# Reworking a Minibinder Surface for an AbaA-like Regulatory Protein

The target is an AbaA-like regulatory protein from Streptomyces.

Target sequence: MAYTIDRYPPEEPSRLGAMTLHPVAESVPRARRWFRKFITPYHPACALDDCELMISELVTNAILYGRSEGDWVVRVEWFREKNSLRVDVHNPGFPAAIRMRHPSANEAHGRGLLLIDAIADSWRSGPSPFGGTVVSFVVDDAWSA

Starting binder sequence: MEEEEESELIFEQVRKLKEDGKNATLVLRIYEESEDENTYRAEIELYYGGSDEPQLKLEMDFTDDSESADDAIARFVERFLELLESDDDDDD

The two are predicted to dock like this:
């Protein structure tokens, strides 16, 4: 049953949910599954398979390049911004952060990053308030209105 | 570092479930955030492989205008259980 998104304070981006994941390969399918379970009650109009694929790519990159000494986690948050969905993937590892550059059309090196650039309406990376780097992607028209 | 009123734990439930055929333990906790606004926070922890630390934690805020916290909890839990069961892997 659809729920009261309208009862949520709408003036600022509303965080719909968040998860933290142990940095193991099994966390990739877990992130996809639980994201789908959490977002489905909001009746998204966007292609969830595409969102899950982008989440998988970003979480995989975080696990591969975010390793740090001691215990650490990957953090994923998702927000409703009016009719858009924003997903933030935080990598709290060393500042040698994953760089998401616009791959040249001739670079096979960045095929995973090319996927995000091809699917998302926009994306960015920068310093994370949780330490390390955040990568964010936005899907417009994520809800039917 | 907690600044204001502490959230109060008002419900905790432990469930065993299977994920991809493997055993997992799920812990659901519901906290009351604001008595006046009927605002709550749900936290879910998932433990795999006998780990003593959760390998996935989820959180969300929700509002419920029920007359009591017990009713709000019951409604959330019912929807949460439906969510756990509604994989739509059924063939049609």
């Amino acid at each position: 049953m659809a729920y009261t998104i309208d009862r949520y304070p709408p003036e600022e981006p509303s965080r719909l949910g968040a998860m933290t994941l142990h940095p193991v390969a099994e966390s990739v399918p877990r992130a996809r599954r639980w994201f789908r379970k959490f977002i489905t009650p909001y009746h998204p109009a966007c292609a969830l398979d595409d969102c899950e694929l982008m989440i998988s790519e970003l979480v995989t990159n975080a696990i591969l390049y975010g390793r740090s000494e001691g215990d650490w986690v990957v953090r994923v948050e998702w927000f409703r911004e009016k009719n858009s969905l924003r997903v933030d993937v935080h990598n709290p590892g060393f500042p040698a952060a994953i760089r998401m550059r616009h791959p040249s059309a001739n670079e096979a090196h960045g095929r995973g990053l090319l996927l995000i650039d091809a699917i998302a309406d926009s994306w960015r990376s920068g310093p994370s308030p949780f330490g390390g780097t955040v990568v964010s992607f936005v899907v417009d028209d994520a809800w039917s209105a | 570092m907690e600044e204001e009123e502490e959230s109060e734990l008002i419900f905790e439930q432990v469930r065993k479930l299977k994920e991809d055929g493997k055993n997992a333990t799920l812990v659901l906790r519901i906290y009351e955030e604001s008595e006046d606004e009927n605002t709550y926070r749900a936290e879910i922890e998932l433990y795999y492989g006998g780990s003593d630390e959760p390998q996935l934690k989820l959180e969300m805020d929700f509002t419920d205008d029920s007359e009591s916290a017990d009713d709000a909890i019951a409604r959330f839990v019912e929807r949460f259980l439906e969510l756990l069961e509604s994989d739509d892997d059924d063939d049609d």

All the structures here, and the direction of every change in binding, are computational predictions that no measurement has confirmed.

## Glutamate in place of Arg79

Arg79 lies on the binder's helix, where it packs against the target's Tyr3 and hydrogen-bonds to it. The substitution swaps a long positive side chain for a shorter negative one.

Taken alone, the Glu79 mutant is predicted to bind the target about as tightly as the parent sequence, which stays in place. Glu79 loses Tyr3 and only grazes the target's Met1, Ala2 and Pro41. The Tyr3 contact probably contributes little here.

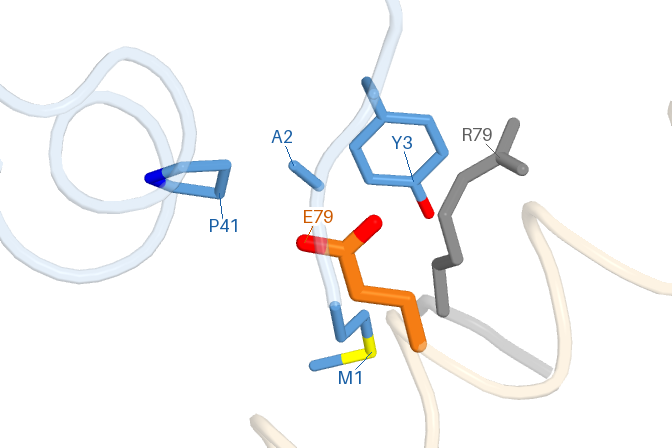
Glutamate (orange) replaces Arg79 (gray) near the target's Met1, Ala2, Tyr3 and Pro41 (blue). In every panel, a dashed line is a polar contact in that particular model; a bond that most other predictions lack is treated as absent in the text.

## Leucine in place of Asp64, lysine in place of Arg79, phenylalanine in place of Leu83

Asp64, on the fourth strand, has no steady target contact. Arg79 touches the target's Tyr3, and Leu83, also on the helix, packs on the target's Lys37 and Pro41.

Engagement of the target by this triple mutant is predicted to persist essentially unchanged, so the parent sequence stays. Leu64 remains without a steady contact and Lys79 comes near only Met1. Phe83 keeps Lys37, adding a backbone hydrogen bond to it, but loses Pro41. Position 83 may simply accept another hydrophobic side chain, though the three effects cannot be separated.

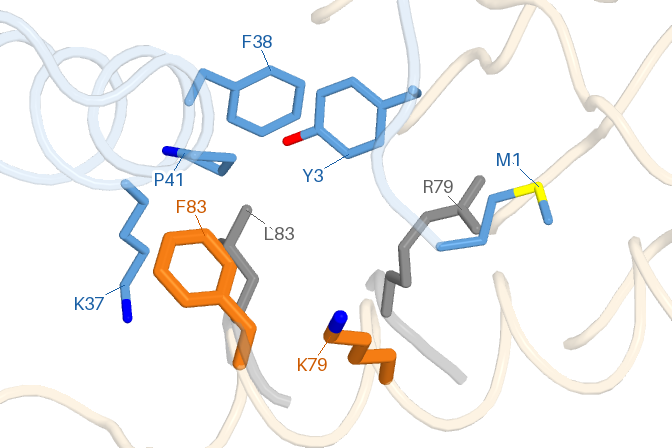
Phenylalanine replaces Leu83 and lysine replaces Arg79, near the target's Met1, Tyr3, Lys37, Phe38 and Pro41.

## Glutamate in place of Lys16

Lys16 sits on the first strand and makes no steady contact with the target. The substitution reverses its charge.

Binding after this change is predicted to be better than that of the parent sequence, and the Glu16 mutant becomes the new parent. Glu16 makes no steady contact either, so the contacts do not explain the gain. One possibility is longer-range attraction, since the target's site is rich in arginine and lysine.

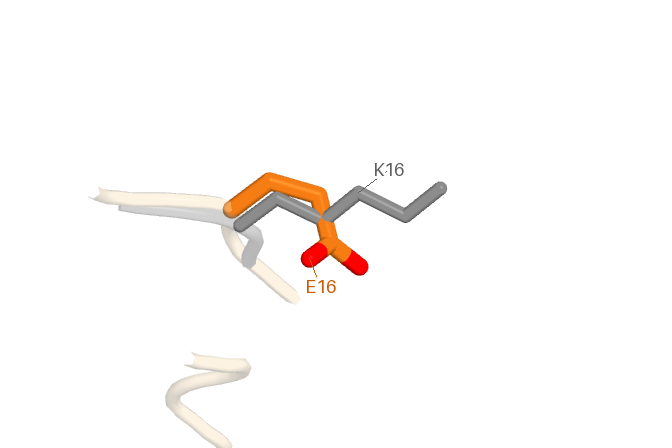
Glutamate replaces Lys16, with no target residue close enough to be drawn.

## Glutamine in place of Leu56

Leu56, on the fourth strand, packs its hydrophobic side chain on the target's Leu21 and Trp34.

Taken alone, the Gln56 mutant is predicted to bind the target far less tightly than the parent sequence, which is retained. Gln56 still packs on Leu21 but loses Trp34, and neighboring Gln55 no longer packs on the target's His22. The likely reason is polarity: an amide is a poor replacement for a hydrophobic side chain against leucine and tryptophan.

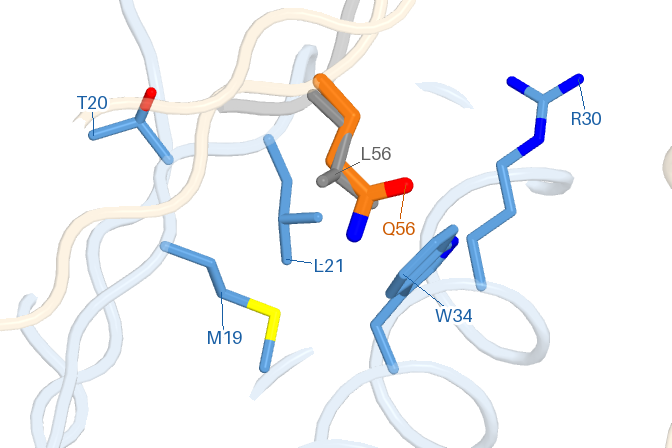
Glutamine replaces Leu56 beside the target's Met19, Thr20, Leu21, Arg30 and Trp34.

## Arginine in place of Leu58

Leu58 is two residues along the same strand, packed against the target's Met19, Trp34 and Phe38.

Engagement of the target by the Arg58 mutant is predicted to wane severely, and the parent sequence stays. The model does not place the new side chain reliably, so its contacts cannot be read. A long, charged group is probably ill suited to such hydrophobic surroundings.

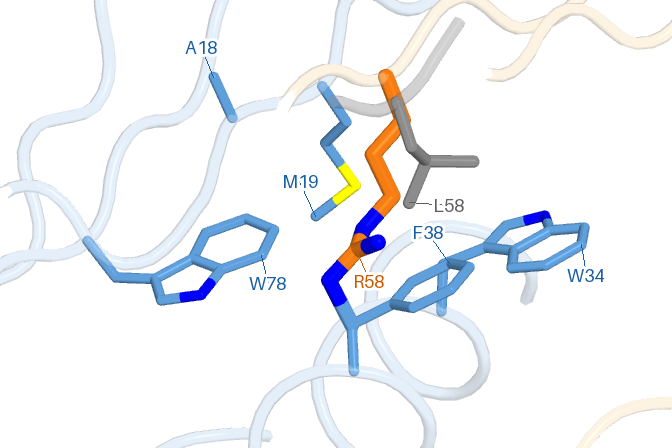
Arginine replaces Leu58 near the target's Ala18, Met19, Trp34, Phe38 and Trp78.

## Lysine in place of Asp87

Asp87 lies in the loop after the helix, where it packs on the target's Arg33 and forms a salt bridge with it.

Binding after this charge reversal is predicted to be on par with that of the parent sequence, which is kept. Lys87 has no steady target contact, but the binder's neighboring Asp88 gains a salt bridge with the target's Lys37. That new pairing may offset the lost one.

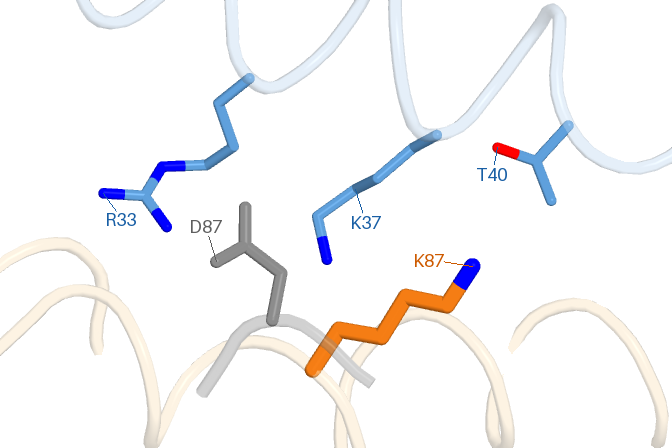
Lysine replaces Asp87 near the target's Arg33, Lys37 and Thr40.

## Arginine in place of Glu19

Glu19, on the first strand, packs on the target's Arg33, forms a salt bridge with it, and hydrogen-bonds to Trp34.

Taken alone, the Arg19 mutant is predicted to bind the target far less tightly than the parent sequence, which remains. Arg19 sits close to Arg33, placing like charges together. Elsewhere, the binder's Asp61 gains contacts with Arg15 and Leu16 while Gln55 loses His22. Repulsion in place of a salt bridge is the likeliest cause.

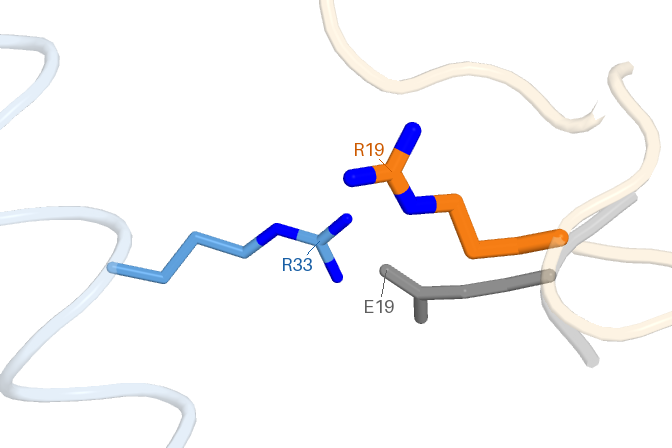
Arginine replaces Glu19 close to the target's Arg33.

## Isoleucine in place of Leu83

Leu83 packs on the target's Lys37 and Pro41 and makes a backbone hydrogen bond to Lys37. The substitution changes the side chain's shape but not its hydrophobic character.

Engagement of the target by the Ile83 mutant is predicted to hold steady, so the parent sequence is unchanged. Ile83 still packs on both residues, though the backbone hydrogen bond is gone. Similar size and hydrophobicity probably account for the tolerance.

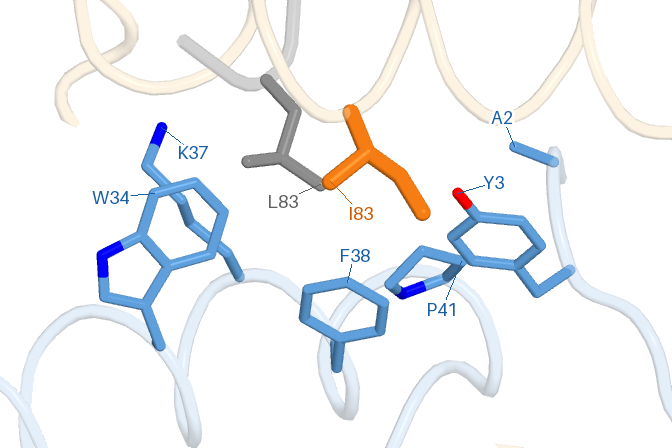
Isoleucine replaces Leu83 near the target's Ala2, Tyr3, Trp34, Lys37, Phe38 and Pro41.

## Aspartate in place of Glu19

The parent's Glu19 again packs on Arg33, bridges to it, and hydrogen-bonds to Trp34. Aspartate keeps the negative charge on a shorter side chain.

Binding after this substitution is predicted to be better than that of the parent sequence, and the Asp19 mutant becomes the new parent. Asp19 keeps the salt bridge and the hydrogen bond and now packs on Trp34, while the binder's Asp20 packs on Arg33. The shorter acid may let both neighbors share this positive patch.

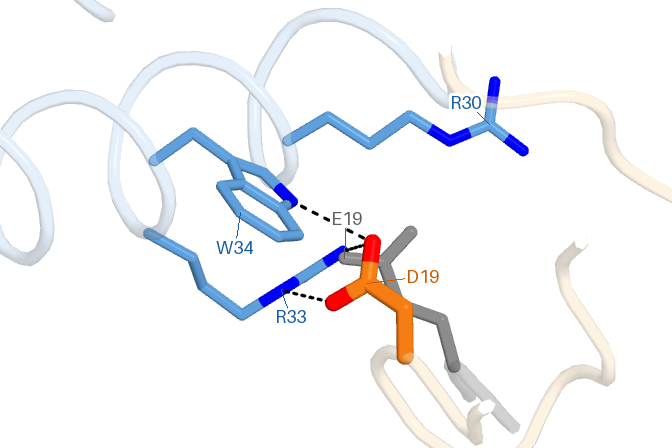
Aspartate replaces Glu19 beside the target's Arg30, Arg33 and Trp34.

## Phenylalanine in place of Lys57, glutamate in place of Thr63, glutamate in place of Arg75

Lys57, on the fourth strand, pairs with the target's Thr20 backbone to backbone. Thr63, farther along that strand, and Arg75, on the helix, have no steady target contact.

Taken together, these substitutions are predicted to give a mutant that binds the target less tightly than the parent sequence, which stays. Phe57 keeps the backbone pairing and also packs on Thr20. Glu63 only skims Tyr3, Glu75 touches nothing steadily, and Gln55 stops packing on His22. The contacts do not show which change is to blame.

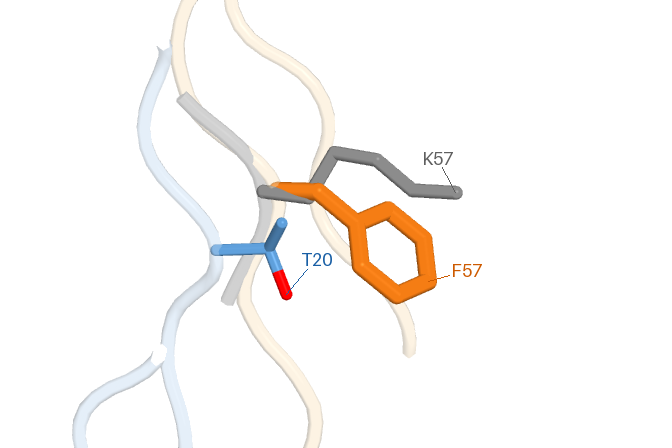
Phenylalanine replaces Lys57 beside the target's Thr20.

## Phenylalanine in place of Lys57, isoleucine in place of Phe76, isoleucine in place of Leu83

Lys57 has its backbone pairing with Thr20. Phe76, on the helix, has no steady target contact, and Leu83 packs on the target's Lys37 and Phe38.

Engagement of the target by this triple mutant is predicted to intensify, and it becomes the new parent. Phe57 adds packing on Thr20, Ile76 stays out of contact, and Ile83 keeps both of its partners. Asp61 gains a salt bridge with Arg15 and backbone pairing with Leu16, and Arg79 packs on Pro41. Against this, Ile44 loses Phe38 and Gln55 loses His22. The new acid–arginine pairing may help, but the credit belongs to the combination.

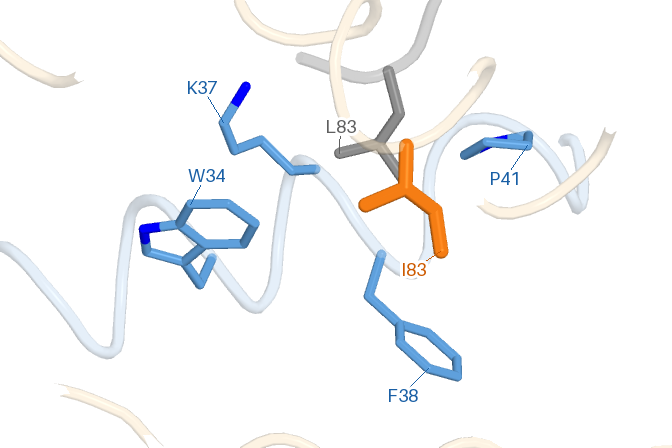
Isoleucine replaces Leu83 near the target's Trp34, Lys37, Phe38 and Pro41.

## Isoleucine in place of Met60, threonine in place of Asp64, glutamate in place of Arg75

Met60, on the fourth strand, packs on the target's Phe38. Asp64 and Arg75 have no steady target contact.

Binding after these changes is predicted to be much worse than that of the parent sequence, which is kept. Ile60 still packs on Phe38, and Thr64 and Glu75 remain out of contact. Leu56 gains Arg30, but Arg79 loses Tyr42 and Glu82 loses Pro41. These modest shifts do not clearly explain so large a drop.

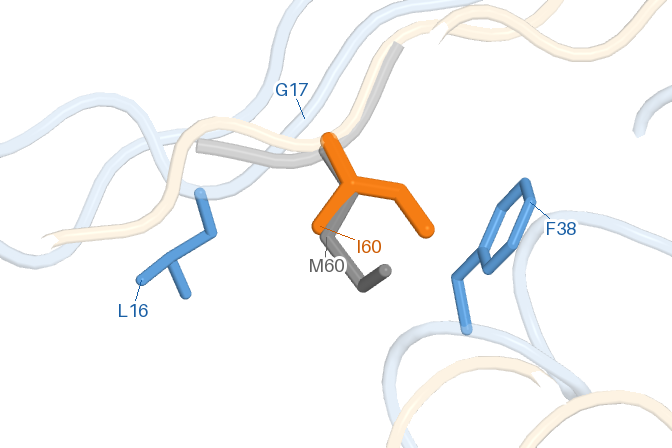
Isoleucine replaces Met60 near the target's Leu16, Gly17 and Phe38.

## Glycine in place of Asp20, leucine in place of Glu37, glutamate in place of Arg79

Asp20, in a loop, packs on the target's Arg33. Glu37, in another loop, has no steady contact. Arg79 now packs on Pro41 and Tyr42 and hydrogen-bonds to Tyr42.

Taken together, these substitutions are predicted to leave a mutant that binds the target far less tightly than the parent sequence, which stays. Gly20 hardly reaches Arg33, while Leu37 and Glu79 have no steady contact. The whole pose shifts, bringing some new contacts with Phe38 and Lys37 and losing others. Removing the acid beside Arg33 may contribute, but no single change can be blamed.

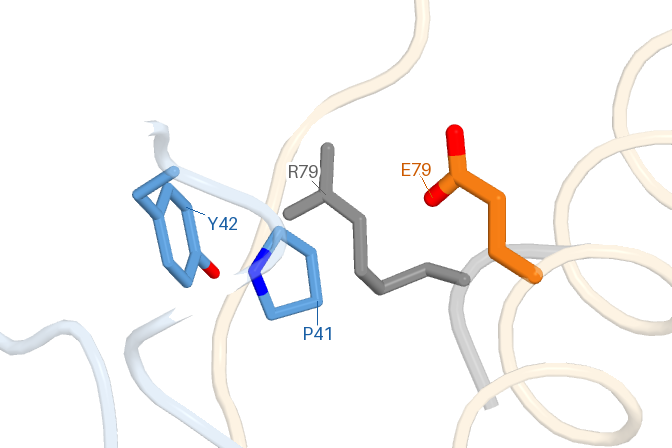
Glutamate replaces Arg79 near the target's Pro41 and Tyr42.

## Glutamate in place of Thr63

Thr63, on the fourth strand, has no steady target contact.

Engagement of the target by the Glu63 mutant is predicted to remain about the same, and the parent sequence stays. Glu63 makes no steady contact either, which fits a position at the margin of the interface.

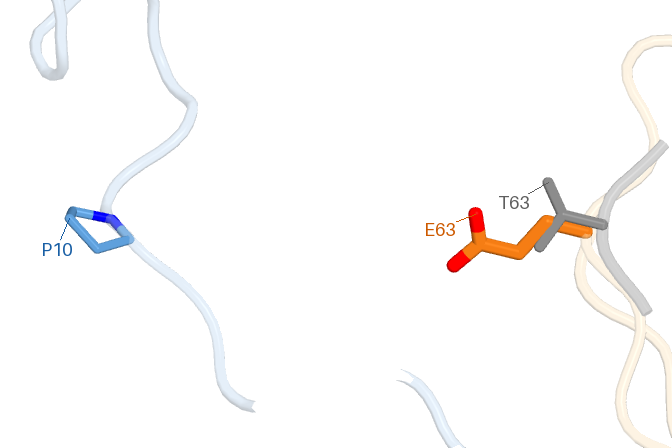
Glutamate replaces Thr63, with the target's Pro10 nearby.

## Glutamine in place of Ser86

Ser86, near the end of the helix, packs on the target's Thr40.

Binding after this substitution is predicted to be worse than that of the parent sequence, which is retained. Yet Gln86 gains local contacts: it packs on Lys37 and Thr40, and hydrogen-bonds to both. Meanwhile Glu59 stops packing on Ala18, Asp61 loses its pairing with Leu16, and Leu84 loses its backbone hydrogen bond to Lys37. The larger side chain may gain its contacts at the expense of others.

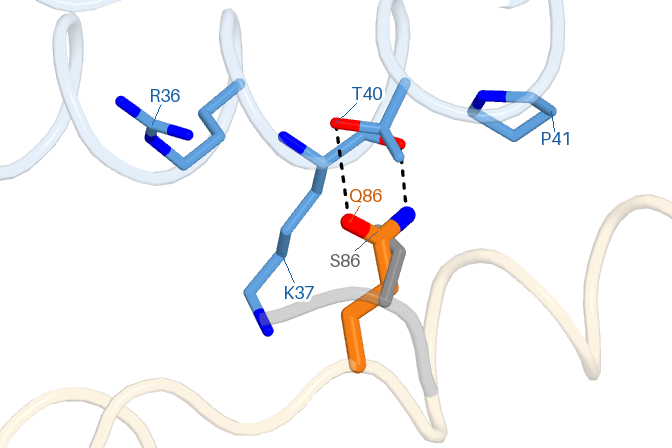
Glutamine replaces Ser86 near the target's Arg36, Lys37, Thr40 and Pro41.

## Tyrosine in place of Leu58, glutamate in place of Asp61, phenylalanine in place of Glu82

Leu58 packs on the target's Met19, Phe38 and Trp78. Asp61, on the same strand, packs on Arg15, bridges to it, and pairs with Leu16 through the backbone. Glu82, on the helix, packs on Pro41.

Taken together, these substitutions are predicted to yield a mutant that binds about as tightly as the parent sequence, which stays. Tyr58 keeps Phe38 and Trp78 and exchanges Met19 for Gly17. Glu61 loses its steady contacts, while Phe82 packs on Lys37 and Thr40. Tyrosine's aromatic ring may suit these surroundings, but gains and losses are mixed.

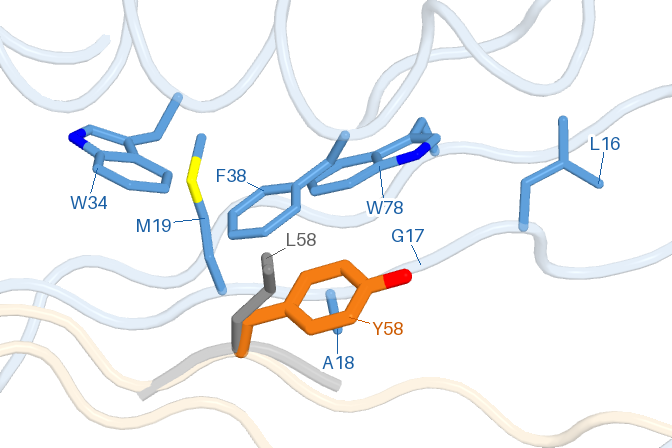
Tyrosine replaces Leu58 among the target's Leu16, Gly17, Ala18, Met19, Trp34, Phe38 and Trp78.

## Isoleucine in place of Phe57, isoleucine in place of Leu58, methionine in place of Arg79

Phe57 pairs with Thr20 through the backbone and packs on it. Leu58 packs on Met19, Phe38 and Trp78, and Arg79 contacts Pro41 and Tyr42.

Engagement of the target by this triple mutant is predicted to wane, so the parent sequence stays. Ile57 keeps only the backbone pairing, Ile58 packs on Trp34 and Phe38, and Met79 has no steady contact. The smaller side chain at 57 may cover Thr20 less well, but the three changes cannot be separated.

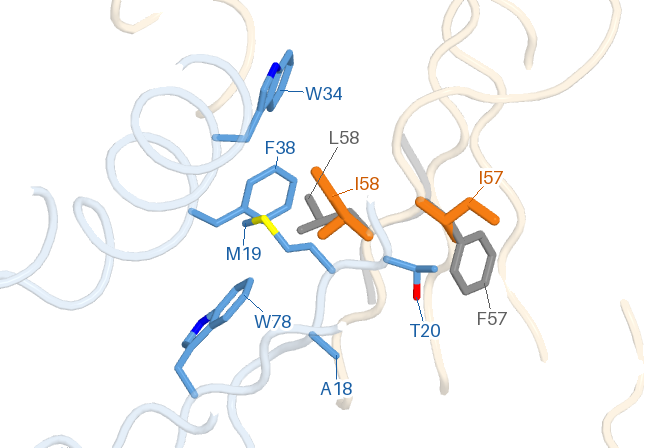
Isoleucines replace Leu58 and Phe57 near the target's Ala18, Met19, Thr20, Trp34, Phe38 and Trp78.

## Tryptophan in place of Asp19, alanine in place of Glu37, tryptophan in place of Tyr48

Asp19 bridges to the target's Arg33 and packs on Trp34. Glu37 has no steady contact, and Tyr48, on the third strand, packs on Arg30.

Binding after these changes is predicted to be far worse than that of the parent sequence, which is kept. Trp19 packs on Arg33 and Trp34 but has no charge with which to form the salt bridge. Ala37 stays out of contact and Trp48 still packs on Arg30. Asp20, Leu46 and Leu56 each lose a contact. The missing acid is a plausible cause, though not an isolated one.

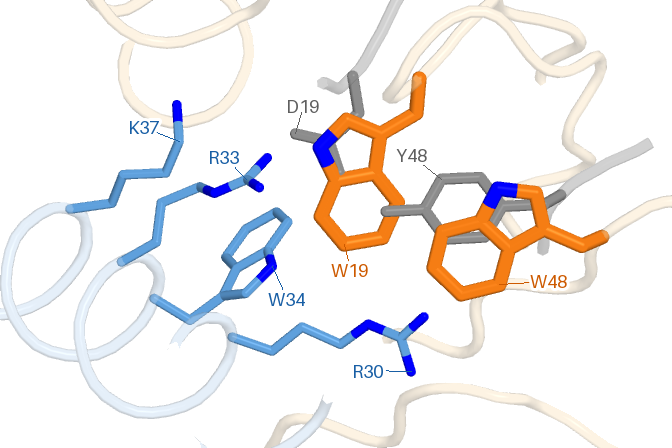
Tryptophans replace Asp19 and Tyr48 near the target's Arg30, Arg33, Trp34 and Lys37.

## The best design and what this target wants

The best design carries Glu16, Asp19, Phe57, Ile76 and Ile83, and is predicted to bind far more tightly than the starting sequence.

Best binder sequence: MEEEEESELIFEQVRELKDDGKNATLVLRIYEESEDENTYRAEIELYYGGSDEPQLFLEMDFTDDSESADDAIARIVERFLEILESDDDDDD

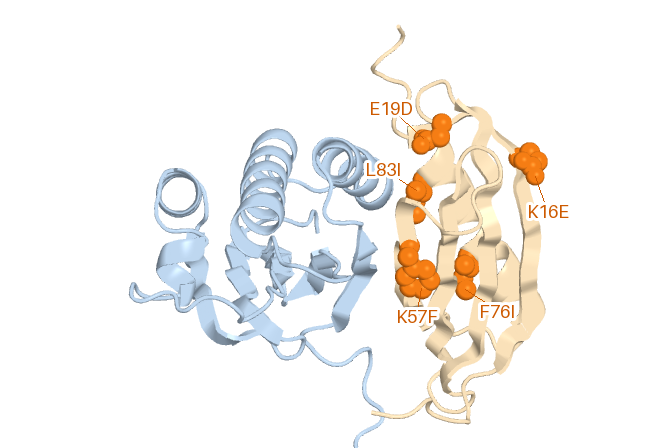
The whole modelled complex shows the target in pale blue and the binder in pale orange, with side chains that differ from the start as orange spheres.

The predictions favor a binder that pairs acids with the target's arginines and lays hydrophobic side chains against its nonpolar surface. Position 19 wants a short acid facing Arg33 and Trp34: aspartate is preferred to glutamate, and arginine is strongly disfavored. Tryptophan there also fares badly, though only in combination. Position 16 favors glutamate over lysine, for reasons the contacts do not show.

On the fourth strand, position 56 wants leucine rather than polar glutamine. Position 58 needs a hydrophobic or aromatic side chain and should not carry arginine; tyrosine appears tolerable, while isoleucine remains uncertain. Phenylalanine at 57 appears in both a stronger and a weaker combination, so its own value is unsettled.

On the helix, position 83 accepts leucine or isoleucine, and probably phenylalanine. Position 86 favors small serine over glutamine, a reminder that extra local contacts do not guarantee a better prediction. Arg79 can be replaced by glutamate at no predicted cost in the starting design, but its role after the later changes is untested alone. Above all, the predictions advise against positive charge beside Arg33 and against polar or charged side chains in the hydrophobic center.